A binder for this site had to pair greasy side chains with a surface that mixed exposed hydrophobic strand residues with arginine-rich loops and helices. Burying nonpolar surface is generally favorable, but burying a charge without a partner is costly. The target was the protein component of ribonuclease P from Halorhodospira halochloris, and the binder was a nanobody, numbered sequentially along its chain rather than by an antibody scheme.

Target sequence: MIARTPGKQGFPREARLLRRASYDQLLRNPEYVARVGGLRALVRENHRGHPRLGIMAPKRHLRRAVDRSRVKRLLRESFRTSVPADLGVDVVVGVTRDINSQSNKAVFRQLRQIWQRIQDRSCRSS

Starting nanobody: QVQLQESGGGLVQAGGSLRLSCTASGRTFDLLAMGWFRQAPGKDREFVAAIEFFLGGTDNAGSVKGRFTISRDNAKNTVYLQMNSLKPEDTAVYYCAAARGVFLRSVSDADYWGQGTQVTVSS

Co-folded model of the target and the binder:
Amino acid sequence: MIARTPGKQGFPREARLLRRASYDQLLRNPEYVARVGGLRALVRENHRGHPRLGIMAPKRHLRRAVDRSRVKRLLRESFRTSVPADLGVDVVVGVTRDINSQSNKAVFRQLRQIWQRIQDRSCRSS
Amino acid sequence: QVQLQESGGGLVQAGGSLRLSCTASGRTFDLLAMGWFRQAPGKDREFVAAIEFFLGGTDNAGSVKGRFTISRDNAKNTVYLQMNSLKPEDTAVYYCAAARGVFLRSVSDADYWGQGTQVTVSS
């Protein structure tokens, strides 16, 4: 997937978890893990004052490219609309099984539960 | 300190199949990916396939896509490379690699290497 210049309208570059080292640190040492349905989120506090999202949607769980694109789009949109812009967390969301049969609404509900759990944890520790 | 032990190499006729195994031992708790690279005579070591340990996602080089399958034992210290429809061009020393990062695609991504196992595909 070719990264677009996201600007102010969408999923900006600074909201993306782009660096390999950041992924690796988070995957080895998550501070919090949330599981809802076929989605698993690993979370660490960052020192950036804004949230960052990484997405892992492997072919073994979402076979077709269109399926992976759909799920990634839902994840990015939910993240943009539901996670506070000043919440300093890095989040990797992984797809743990085939969720293709779920409606967009069902996936959004599961994501909102994940974001709420992350906010509740971060607010308590902040 | 991680040690990687390959097995399963050998001589096979074109069109045949082989299954390579790699077992990791030592301080394996930090590993996030394992995979296979290969080196043909006179050529650079090149990526073949990898599996990451978070979701079990796999990545294959274009030249082996559809023919080779990487998988991981549920015991989590062993990965396999099932090689089908082998061609003489697949002849190489195959090296197991392991990484402390989840992205394993280039030689510089690997933190640990096995000693290699020879695969020879005759016409």
């Amino acid at each position: 997937m070719i990264a677009r210049t996201p600007g102010k309208q969408g999923f900006p570059r600074e909201a993306r978890l782009l660096r390999r080292a950041s992924y690796d640190q988070l995957l080895r040492n998550p501070e919090y893990v949330a599981r809802v349905g076929g989605l698993r989120a690993l979370v660490r506090e960052n020192h950036r004052g804004h949230p960052r999202l990484g997405i892992m949607a492997p072919k073994r769980h979402l076979r077709r490219a269109v399926d992976r694109s759909r799920v990634k789009r839902l994840l990015r949109e939910s993240f943009r609309t539901s996670v506070p812009a000043d919440l300093g967390v890095d989040v990797v969301v992984g797809v743990t099984r085939d969720i293709n049969s779920q409606s967009n609404k069902a996936v959004f509900r599961q994501l909102r539960q994940i974001w709420q759990r992350i906010q509740d944890r971060s607010c308590r520790s902040s | 300190q991680v040690q990687l032990q390959e097995s399963g190499g050998g001589l096979v006729q074109a069109g045949g199949s082989l299954r390579l195994s790699c077992t990791a031992s030592g301080r394996t708790f930090d590993l996030l990916a394992m995979g296979w690279f290969r080196q043909a005579p006179g050529k650079d070591r090149e990526f073949v396939a990898a599996i990451e340990f978070f979701l079990g996602g796999t990545d294959n080089a274009g030249s082996v896509k559809g023919r080779f399958t990487i998988s991981r034992d549920n015991a989590k210290n062993t990965v396999y490379l099932q090689m089908n429809s082998l061609k003489p061009e697949d002849t190489a020393v195959y090296y197991c690699a392991a990484a402390r990062g989840v992205f394993l695609r280039s030689v510089s991504d690997a933190d640990y290497w096995g000693q290699g196992t020879q695969v020879t595909v005759s016409s």

All structures and outcomes here were computed rather than measured, with changes in binding read from how a structure prediction model scored each interface.

In the starting model, all three binding loops reached the target. CDR1 and CDR3 met the region around the target's helical L27 and R28, while CDR2 lay against its strands and the loop carrying P58, R60 and H61. Each mutant was made from the best design so far and compared with it.

## Mutant 1: F54R

F54R was predicted to bind far worse and was dropped. The binder's F54, in CDR2, had packed on the target's L27, R40, L42, M56 and G94, with a backbone hydrogen bond to R40. The mutant could not be placed with confidence. A positive charge probably suited neither this largely nonpolar patch nor the arginine beside it.

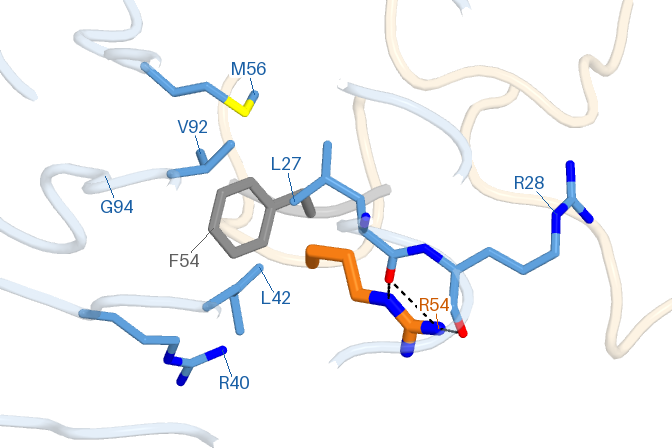
F54R near the target's L27, R40, L42 and M56, with the old side chain gray, the new one orange and target residues blue. Only one of the repeated predictions is pictured each time, with dashes for its possible hydrogen bonds; the description keeps to bonds found in a majority of the models.

## Mutant 2: F54L

With F54L, predicted affinity fell steeply, and phenylalanine stayed. No reliable arrangement of the complex emerged. Leucine kept the hydrophobic character, so greasiness alone seemed insufficient: spanning the target's L27, L42 and M56 may have required the broad, flat ring.

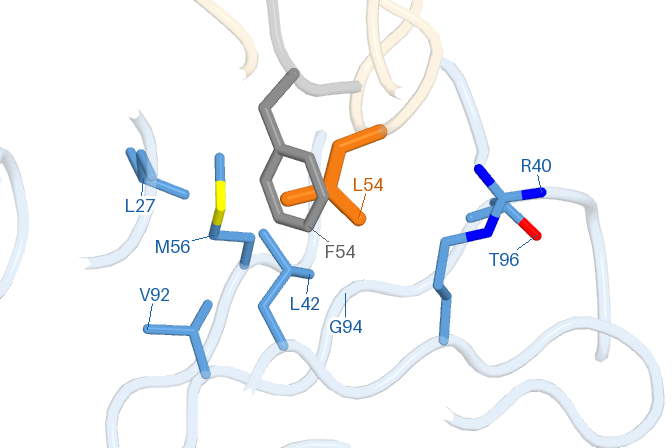
F54L beside the target's L27, L42, M56 and G94.

## Mutant 3: G101L

G101L was far inferior by the score and was discarded. The binder's G101, in CDR3, had only grazed the target's D24 and R28, and the mutant's position on the target was uncertain. Glycine takes little room and permits unusual backbone angles, and either property could have mattered more than those faint contacts.

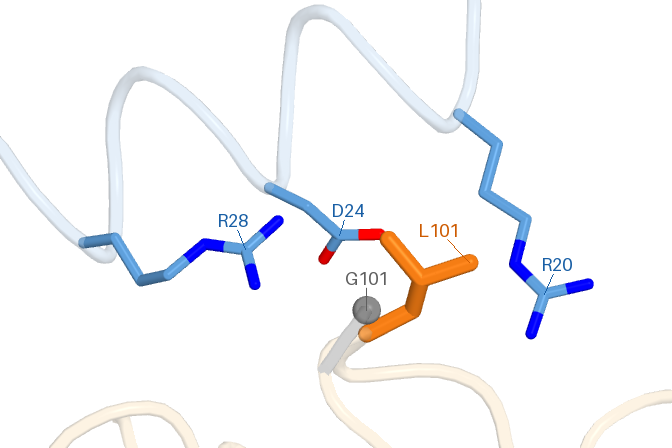
G101L with the target's R20, D24 and R28.

## Mutant 4: L55Y

L55Y was predicted to be severely damaging and was not kept. In CDR2, the binder's L55 had rested on the target's M56, P58 and G94, while its backbone hydrogen-bonded to H61. The model found no convincing fit for the mutant, perhaps because a long, rigid phenol was the wrong shape for that space.

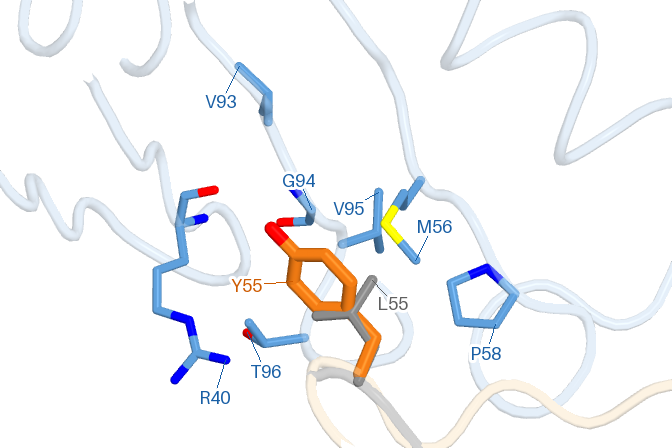
L55Y, laid onto the earlier design's pose, near the target's M56, P58 and G94.

## Mutant 5: L55A

L55A was predicted to bind worse, so leucine remained. This complex was also too uncertain to interpret in detail. A lone methyl group presumably could not reproduce leucine's packing on the target's M56 and P58. Together with tyrosine, it suggested that neither enlarging nor shrinking this side chain helped.

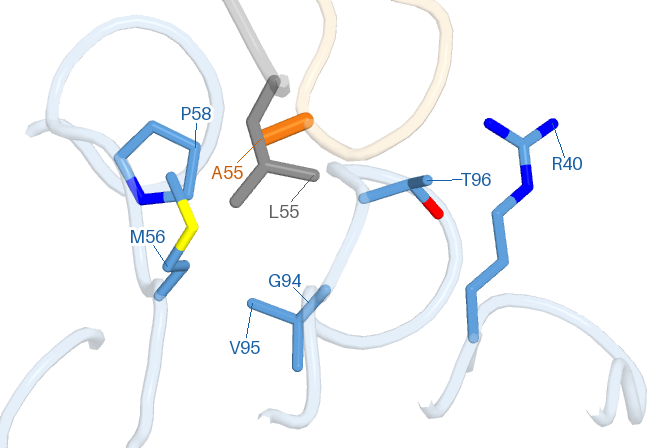
L55A with the target's M56, P58 and G94.

## Mutant 6: F54Y

Predicted affinity dropped sharply with F54Y, which was set aside. Adding just a hydroxyl to the binder's ring left the model without a dependable pose. Among the target's L27, L42 and M56, that group may have lacked room or a hydrogen-bonding partner. Aromatic character alone seemed insufficient too.

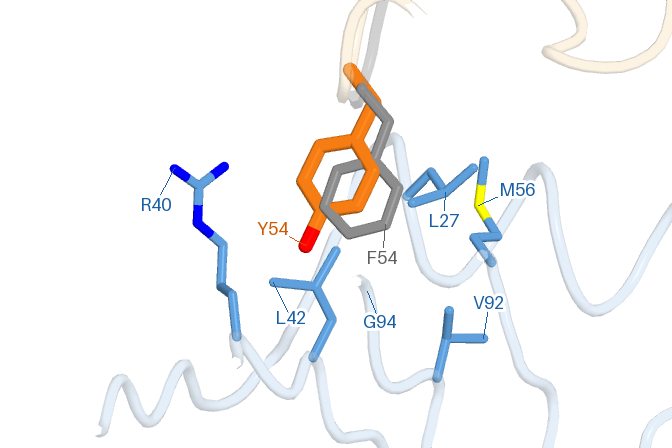
F54Y among the target's L27, L42, M56 and V92.

## Mutant 7: G57V

G57V was inferior by the score and went no further. The binder's G57 had only brushed the target's P58 and R60, and the mutant could not be positioned reliably. Valine, branched close to the backbone, might have restricted the CDR2 turn that presented F54 and L55.

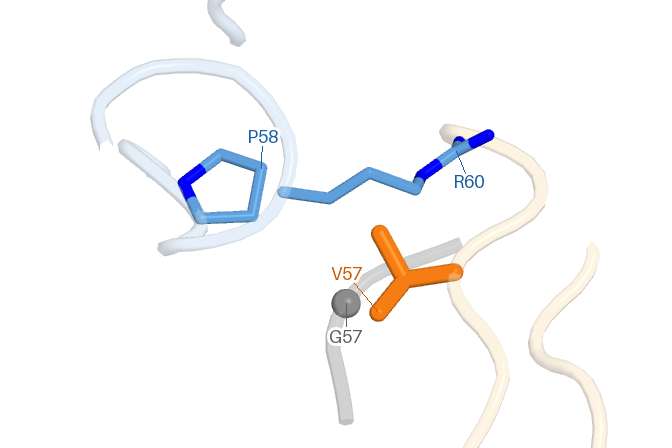
G57V next to the target's P58 and R60.

## Mutant 8: F29Y

F29Y was predicted to be advantageous and became the best design so far. Neither phenylalanine nor tyrosine at this CDR1 position made a persistent contact with the target, so the contacts did not explain the gain. An indirect effect on the loop's shape was one possibility.

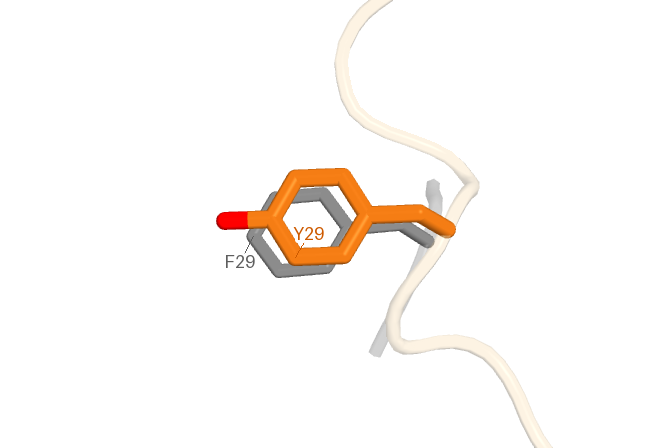
F29Y, with no target residue close enough to be drawn.

## Mutant 9: L32A

L32A, made on the F29Y design, was predicted to bind much worse and was rejected. The binder's L32, in CDR1, had packed against the target's D24, L27 and R28. No trustworthy pose remained with alanine, which was probably too short to cover L27 and the carbon-rich portions of its charged neighbors.

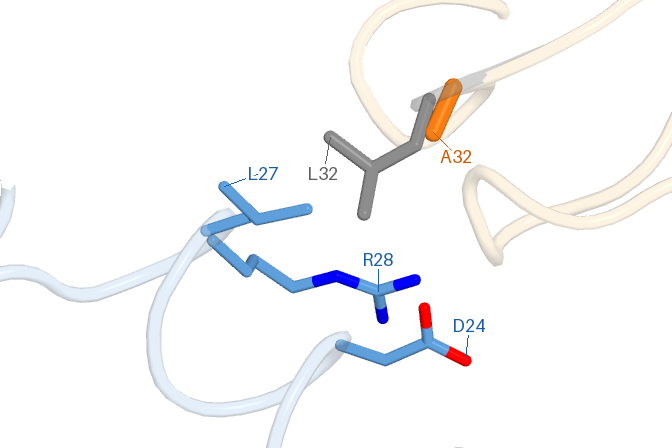
L32A facing the target's D24, L27 and R28.

## Mutant 10: G56S

G56S was predicted to be tolerated, with essentially no change, and was not adopted. In the F29Y design, the binder's G56 made only marginal contact with the target's R60, whereas serine packed against it. This spot in CDR2 apparently had room for a small side chain, but the added contact brought no evident benefit.

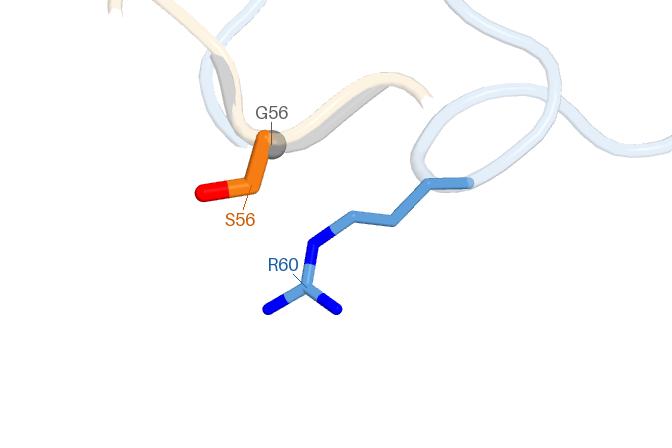
G56S beside the target's R60.

## Mutant 11: G56D

G56D left predicted affinity about level, so glycine was retained. Aspartate packed on the target's R60, which glycine had scarcely reached, but formed no salt bridge. Opposite charges can gain little from mere proximity when their geometry is poor or water competes for them, which may have been the case here.

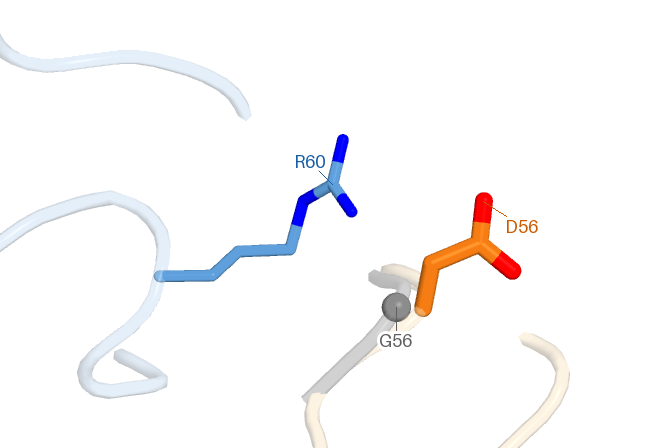
G56D beside the target's R60.

## Mutant 12: L32V

L32V was predicted to be highly damaging and was abandoned. The model could not settle on a binding arrangement. Valine was hydrophobic but shorter than leucine, and like alanine it may have failed to reach across the target's D24, L27 and R28.

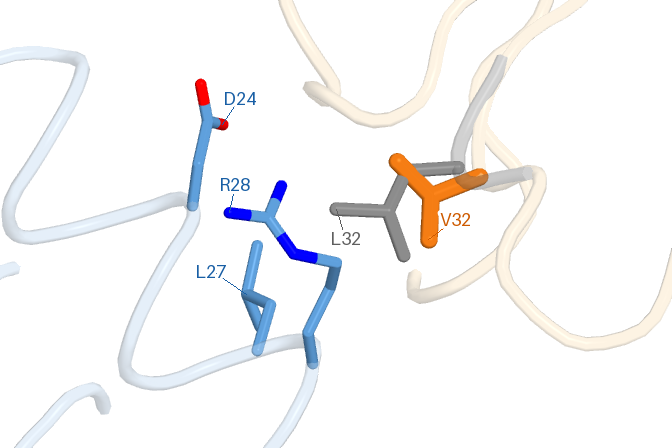
L32V, laid onto the earlier design's pose, near the target's D24, L27 and R28.

## Mutant 13: F103Q

Predicted affinity rose with F103Q, and F29Y+F103Q became the best design so far. The binder's F103, in CDR3, had packed on the target's R20 and Y23. Glutamine instead lay against L27 and R28 and hydrogen-bonded to R28, as a neutral amide can do without charge repulsion.

The whole pose shifted as well. The binder's E52 gained a salt bridge to the target's R60, its F54 picked up the target's A41, and its V102 formed a backbone-to-backbone hydrogen bond with the target's L27. Meanwhile, the binder's L32 left the target's L27 and R28, and F54 also lost L27. The gain may therefore have reflected the new seating as much as glutamine's own contacts.

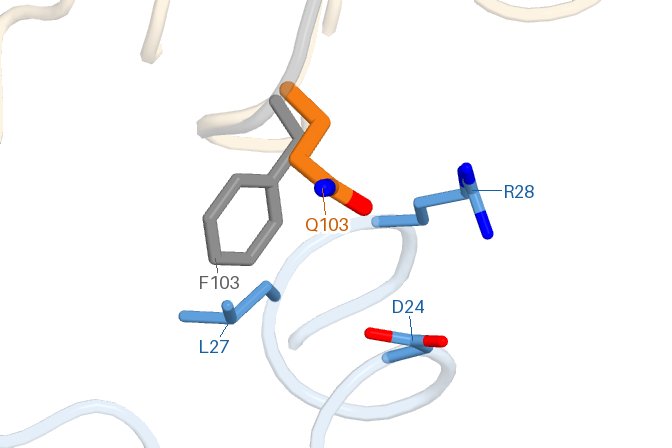
F103Q, with the old binder laid onto the new pose, near the target's D24, L27 and R28.

## Mutant 14: L55I

L55I was predicted to bind worse and was not carried forward. Isoleucine preserved packing on the target's M56, P58 and G94 and the backbone hydrogen bonds to R60 and H61, but lost leucine's packing on H61. Elsewhere, the binder's F54 gained the target's V92, while the salt bridge from binder E52 to target R60 and the hydrogen bond from binder Q103 to target R28 disappeared. As the two side chains are isomers, shape seemed to matter here as well as size.

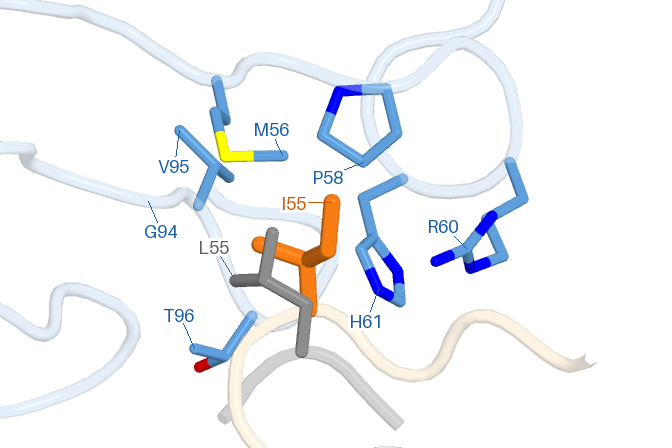
L55I with the target's M56, P58, R60 and H61.

## Mutant 15: G56S

G56S, now made on F29Y+F103Q, was about equal by the score and was not kept. Serine, like glycine, made only glancing contact with the target's R60. The position thus appeared to tolerate serine in both poses without profiting from it.

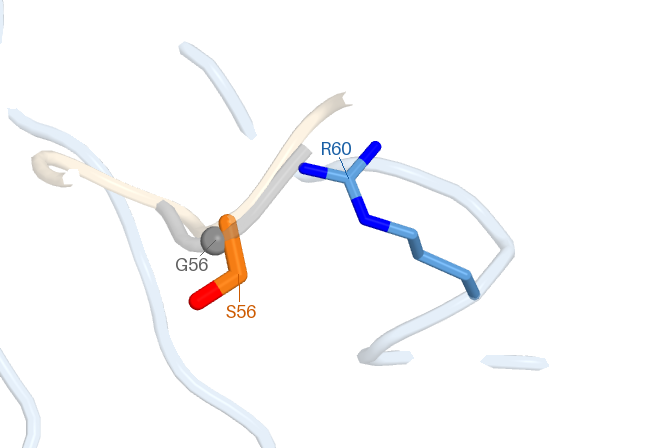
G56S and the target's R60.

## Mutant 16: F53D

F53D was predicted to bind better and was carried forward with F29Y+F103Q. The binder's F53, in CDR2, had made no lasting target contact. Aspartate formed salt bridges with the target's R35 and R40, packed on R40 and made a backbone hydrogen bond to it. Unlike the aspartate tried at binder position 56, this one paired with arginines, which plausibly explained the gain.

CDR1 engaged further too: the binder's Y29 hydrogen-bonded to the backbone of the target's V33, and the backbones of binder Y29 and L31 bonded to the target's R35. In exchange, binder F54 lost target A41, and binder Q103 lost its packing and hydrogen bond with target R28.

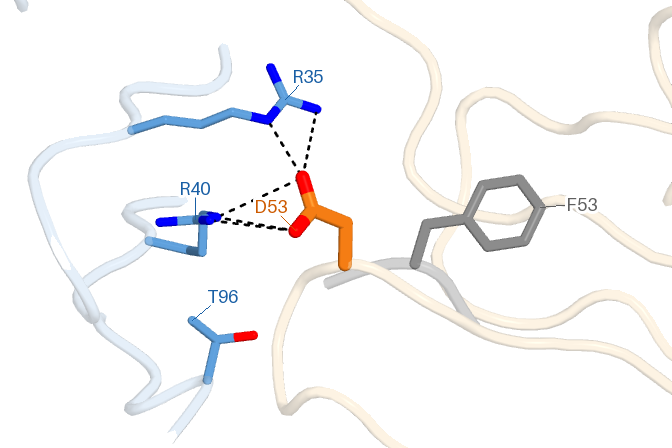
F53D with the target's R35, R40 and T96.

## Mutant 17: L32R

L32R made predicted affinity fall drastically and was rejected. By then the binder's L32 packed on the target's P30, V33 and L42, and the arginine mutant yielded no credible pose. A long, charged side chain was probably a poor match for these nonpolar partners, particularly with the target's R35 nearby.

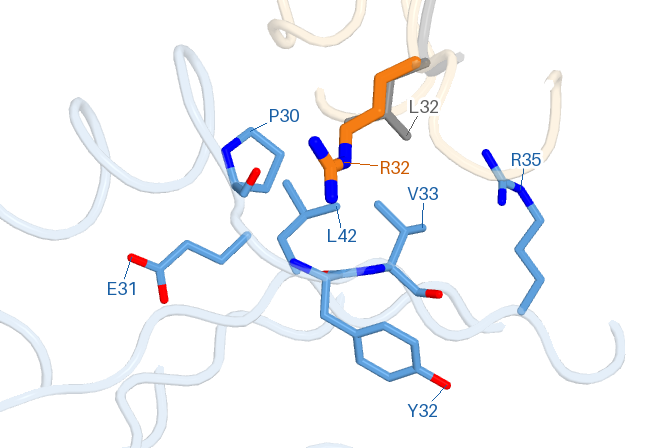
L32R, laid onto the earlier design's pose, near the target's P30, V33, R35 and L42.

## What this target asked of a binder

The best design overall was F29Y+F53D+F103Q, which was far superior to the starting nanobody by the score and had a confidently predicted interface.

Final nanobody: QVQLQESGGGLVQAGGSLRLSCTASGRTYDLLAMGWFRQAPGKDREFVAAIEDFLGGTDNAGSVKGRFTISRDNAKNTVYLQMNSLKPEDTAVYYCAAARGVQLRSVSDADYWGQGTQVTVSS

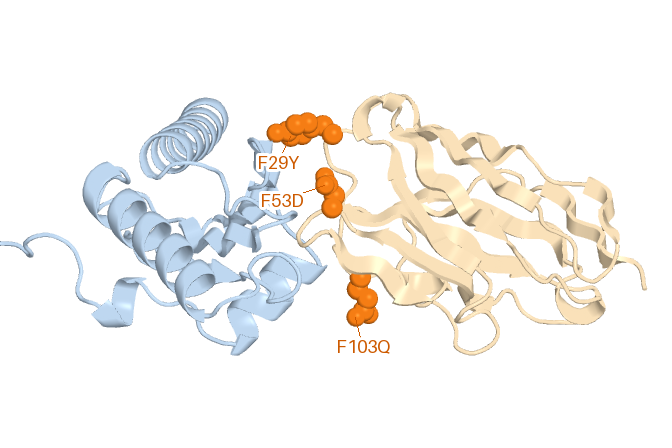
The whole final complex, with the target pale blue, the binder pale orange and the side chains that differ from the start shown as orange spheres.

The predictions favored a closely fitted hydrophobic core. The binder's F54 finally covered the target's L27, R40, L42, M56 and the V92 to G94 stretch. Its L55 lay on the target's M56, P58 and G94, and its L32 on P30, V33 and L42. Every replacement tried at these positions lowered predicted affinity, even the conservative ones.

Around that core, the predictions favored polar groups with well-placed partners: aspartate at binder position 53 for the target's R35 and R40, and tyrosine at 29, which eventually reached the backbone of the target's V33. Glutamine was preferred to phenylalanine at binder position 103, although its bond to the target's R28 did not persist. Backbone hydrogen bonds from the binder's Y29, L31, D53, L55, G56 and V102 helped complete the interface.

Binder position 56 accepted serine or aspartate without predicted benefit. The predictions argued against replacing the binder's G57 or G101 with branched hydrophobic residues, altering the size or shape of its core side chains, or putting arginine into the nonpolar contacts of this already arginine-rich target.